Engineer: The target is a DUF4404 family protein from Chloroflexota: MADYKTLLQQLEGDLSKLAAASLDEDSRELVEGMREDIQDVLSSEAVPGFFSQRLSFFAMEFEADHPQLTALANQVINALSNMGI

The starting nanobody is: QVQLVESGGGPVEAGGSLRLSCAASGRAAGILAMAWFRQAPGKEREFLSVLNRLDNSVSIADSVKGRFTMSRDPAKITVYLQMNGLKPEDTAVYYCAAAFYYDEDRAPDPSFYDDWGQGTQVTVSS

How does it sit?

Analyst: All structures and rankings here come from computation, not measurement. Numbering runs sequentially along each chain. In CDR1, R27 meets target E29, A29 lies against target D26, E29 and L30, and L32 rests on target Q53 and F57. CDR2's L54 covers target S56, F57 and M60. In CDR3, Y101 leans on target loop residue F50. Backbone hydrogen bonds link G30 and F100 to target R54, and Y102 to target Q53.

Engineer: F100 has that backbone bond to target R54. What does F100→W do?

Analyst: It ranks about the same, so the start remains the working design. Tryptophan lies against R54 without the bond, perhaps an even trade.

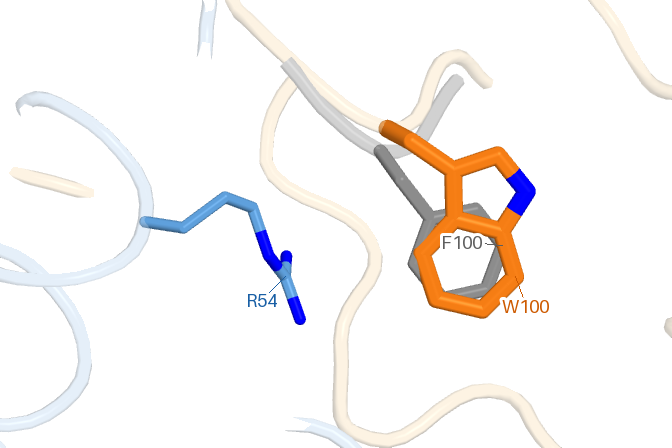
F100→W beside target R54, with the old side chain gray, the new one orange and target residues blue. Only one of the repeated predictions is pictured each time, with dashes for its possible hydrogen bonds; the discussion ignores those that don't recur across predictions.

Engineer: R27 touches target E29, and CDR2's R53 grazes target F57 and M60. What about R27→K/R53→Y?

Analyst: The pair ranks far worse, with no reliable placement on the target. Lysine keeps the charge, making tyrosine the likelier culprit, but neither is isolated.

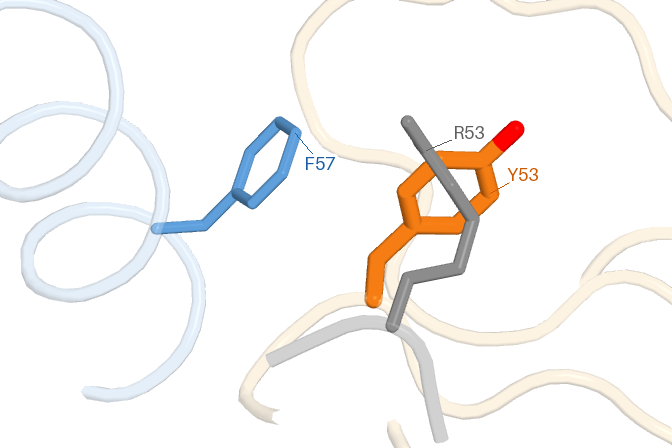
R53→Y near target F57.

Engineer: And F100→K, at the backbone link to target R54?

Analyst: The ranking holds level. The bond persists, suggesting it needs no aromatic ring.

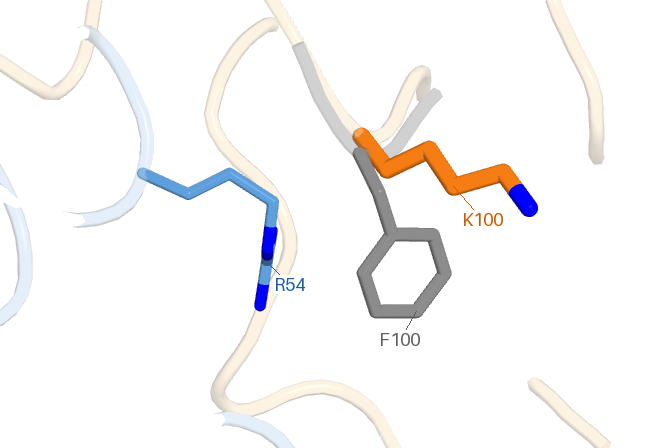
F100→K beside target R54.

Engineer: L32 rests on target Q53 and F57, and Y102 bonds to Q53. How does L32→G/Y102→G fare?

Analyst: It is predicted to destabilize the complex greatly, and the binding mode becomes uncertain. Glycines remove contact surface and loosen loops, and either could matter.

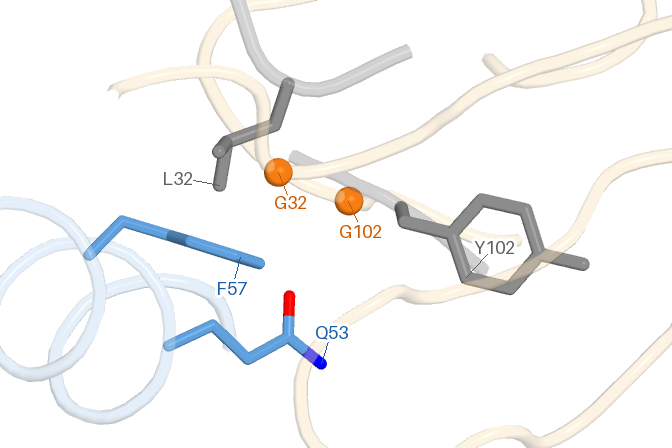
L32→G/Y102→G with target Q53 and F57.

Engineer: Take A29→L/F100→Q. The alanine meets target D26, E29 and L30, and the phenylalanine bonds to target R54.

Analyst: That ranks worse, without a dependable pose. Since position 100 accepts other side chains, leucine may be crowding the target helix.

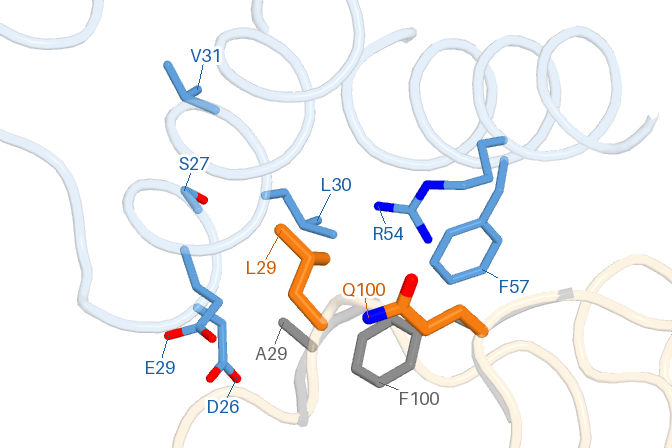
A29→L/F100→Q overlaid on the earlier pose, near target D26, E29, L30, R54 and F57.

Engineer: What about R27→K/Y101→R, where the old residues touch target E29 and F50 respectively?

Analyst: This is predicted to stabilize the complex and becomes the working design. Both contacts persist, though G30 loses its bond to target R54. Arginine might make a cation–π interaction with F50, but the changes share the credit. Lysine's presence here also points to R53→Y for the earlier loss.

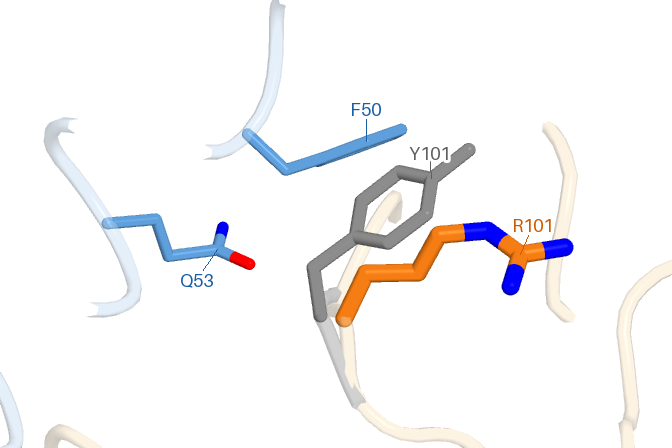
Y101→R with target F50 and Q53.

Engineer: F100 and Y102 make backbone bonds to target R54 and Q53. What comes of F100→D/Y102→F?

Analyst: The rank is essentially unchanged, and the working design stays. Both bonds survive, and aspartate adds a salt bridge to R54. The cost of stripping water from those charges may cancel the benefit.

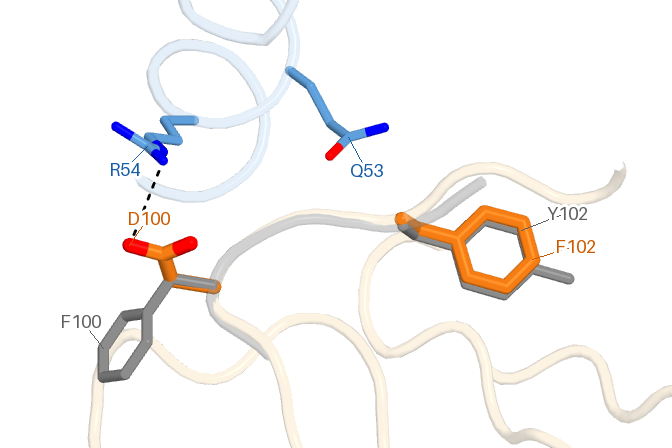
F100→D/Y102→F with target Q53 and R54.

Engineer: K27 lies against target E29. How about K27→L?

Analyst: That alone ranks far worse, and no trustworthy pose emerges. Arginine and lysine both fit here, so a long, positive side chain probably suits this acidic patch.

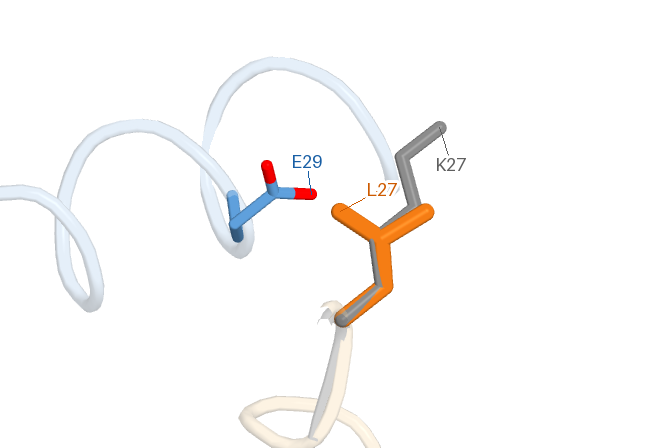
K27→L overlaid on the earlier pose, beside target E29.

Engineer: Consider L54→Y/Y102→F. L54 now touches target Q53, S56 and F57, while Y102 bonds to Q53.

Analyst: It is predicted to destabilize the complex. Y54 trades target Q53 for M60, while F102 keeps its bond. F102 already appears in a neutral pair, so the bulkier ring at 54 is the likelier cause.

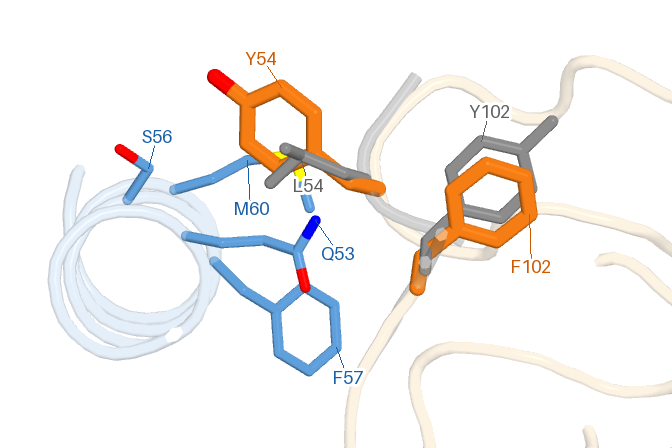
L54→Y/Y102→F with target Q53, S56, F57 and M60.

Engineer: G30 skims target L30 and F57, and R101 leans on target F50. What happens with G30→D/R101→G?

Analyst: The variant ranks worse. D30 only brushes target E29, L30 and G33, and G101 hardly reaches target F50 and Q53. Binder F112 moves against F50, while F100 loses its bond to target R54. Removing arginine's contact or placing an acid near E29 could each be costly.

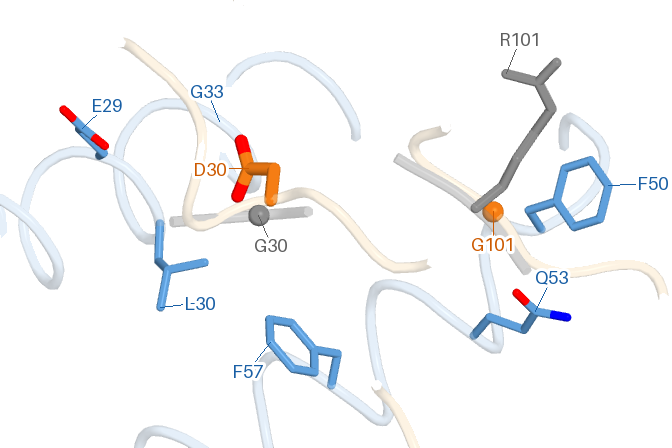
G30→D/R101→G with target E29, L30, G33, F50, Q53 and F57.

Engineer: A29 now touches target D26 and L30, and F100 bonds to target R54. And A29→P/F100→R?

Analyst: Together they rank better and enter the working design. P29 adds contact with target E29 and may stiffen CDR1. R100 forms a salt bridge with target D37 and lies along R54, despite their like charges. Either change could supply the gain.

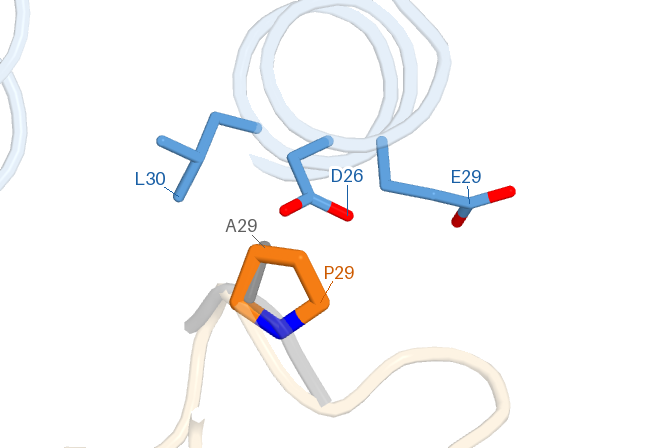
A29→P with target D26, E29 and L30.

Engineer: P29 sits against target D26, E29 and L30, and CDR3's D103 against target F50. What does P29→Y/D103→E give?

Analyst: A large predicted destabilization, with no credible pose. Tyrosine may be too big for proline's place, though the longer acid could contribute.

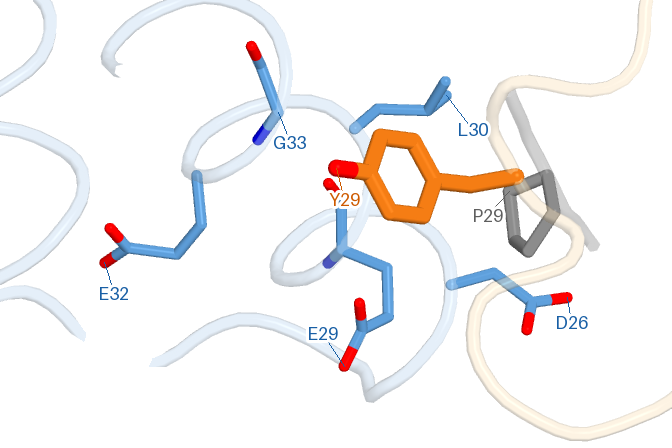
P29→Y overlaid on the earlier pose, near target D26, E29, L30, E32 and G33.

Engineer: CDR1's I31 just brushes target F57, and R101 contacts target F50. How does I31→F/R101→Y rank?

Analyst: Far worse, and its placement is unreliable. The ring at 31 might distort CDR1, but this round cannot separate that from losing arginine.

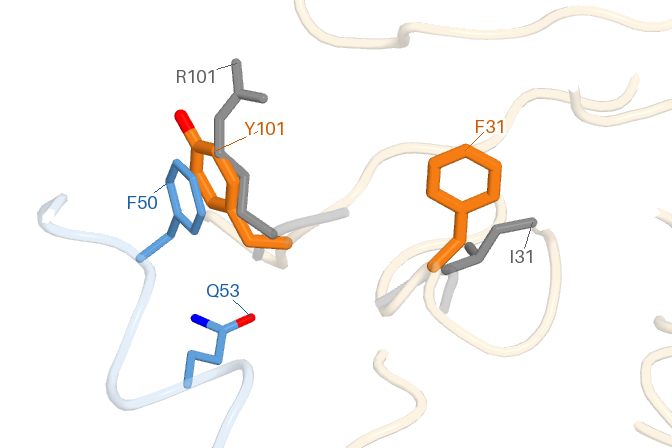
I31→F/R101→Y with target F50 and Q53.

Engineer: Then R101→Y alone, at that F50 contact?

Analyst: It ranks worse, though less severely, implying that I31→F adds its own penalty. Tyrosine still touches target F50, and G30 and R100 gain backbone bonds to target R54. However, L54 loses contact with target Q53, and R100 no longer lies along R54. Arginine seems to support a better overall fit.

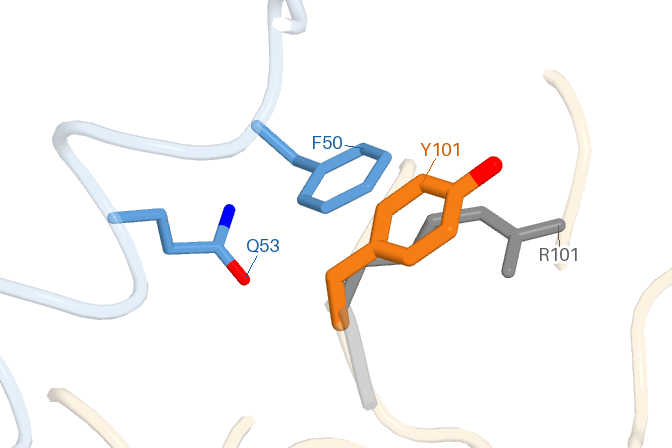
R101→Y with target F50 and Q53.

Engineer: P29 meets target D26, E29 and L30, while G30 grazes that same leucine. What about P29→S/G30→L?

Analyst: The pair is predicted to destabilize the complex sharply. S29 hydrogen-bonds to target D26 and E29 and touches target E29 and L30. Binder L30 meets target L30 and G33 and makes a backbone bond to target R54, while R100 stops lying along R54. These contacts don't explain so large a drop.

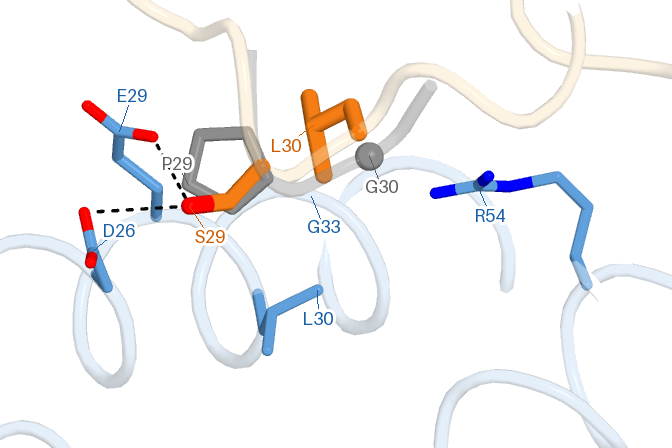
P29→S/G30→L with target D26, E29, L30, G33 and R54.

Engineer: And G30→L alone, where glycine scarcely reaches target L30?

Analyst: It ranks better and joins the working design. Leucine nestles against target L30 and G33, plausibly filling the space over that helix glycine, and R100 gains a backbone bond to target R54. This traces the previous drop to P29→S, perhaps through loss of proline's rigidity.

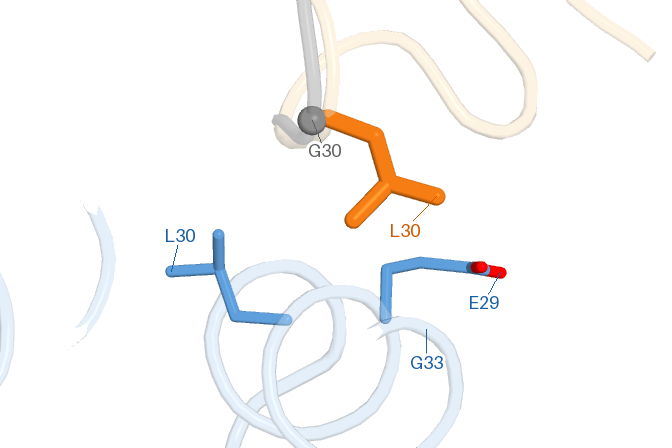
G30→L with target E29, L30 and G33.

Engineer: Binder L30 covers target L30 and G33, and R101 meets target F50. What follows from L30→Y/R101→L?

Analyst: The design ranks far worse and has no convincing pose. Tyrosine may overfill the space, and leucine lacks arginine's charge and reach; their shares are unknown.

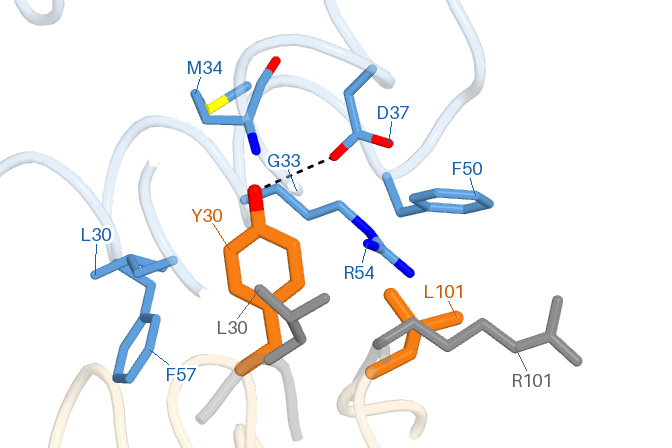
L30→Y/R101→L with target L30, G33, M34, D37, F50, R54 and F57.

Engineer: L32 touches target Q53, R54 and F57. R100 bridges to target D37 and both touches and bonds to R54. What of L32→E/R100→Y?

Analyst: It is predicted to destabilize the complex heavily, leaving the pose unresolved. It puts a charge at a largely hydrophobic contact and removes the group that pairs with D37, and either may be responsible.

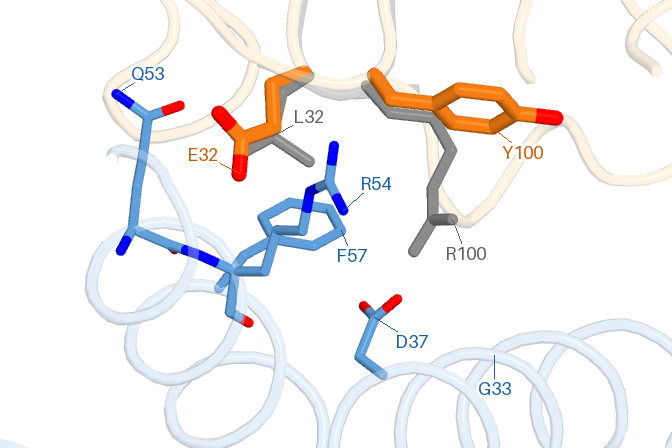
L32→E/R100→Y overlaid on the earlier pose, near target G33, D37, Q53, R54 and F57.

Engineer: Which design comes out best overall?

Analyst: The one carrying R27→K/A29→P/G30→L/F100→R/Y101→R. It ranks far better than the start, and its predicted interface is confident.

Its sequence is: QVQLVESGGGPVEAGGSLRLSCAASGKAPLILAMAWFRQAPGKEREFLSVLNRLDNSVSIADSVKGRFTMSRDPAKITVYLQMNGLKPEDTAVYYCAAARRYDEDRAPDPSFYDDWGQGTQVTVSS

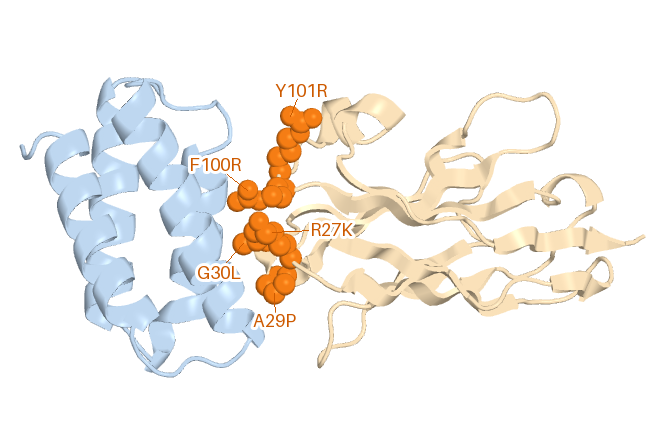
The whole final complex, target pale blue and binder pale orange, with side chains that differ from the start as orange spheres.

Engineer: What does this target want from a binder?

Analyst: In CDR1, the predictions favor proline at 29 against target D26, E29 and L30, and leucine at 30 over target L30 and G33. They also favor a positive residue at 27, although it is not among the final design's main contacts. Around target F57, they favor keeping binder L32, R53 and L54, on evidence from paired changes.

In CDR3, they favor arginine at 101 against target F50, with D103 alongside and Y102 making its backbone bond to target Q53. Arginine at 100 reaches target D37 and R54, though that position is tolerant and its own benefit is never isolated.

The clearest things to avoid are leucine at 27, serine at 29, phenylalanine at 31 and tyrosine at 101. Large rings at 29, 30, 53 and 54, and glycine or glutamate at 32, are suspect from paired changes only. Extra hydrogen bonds or salt bridges do not by themselves improve the predicted binding; snug side chains and well-placed positive charges appear to matter more.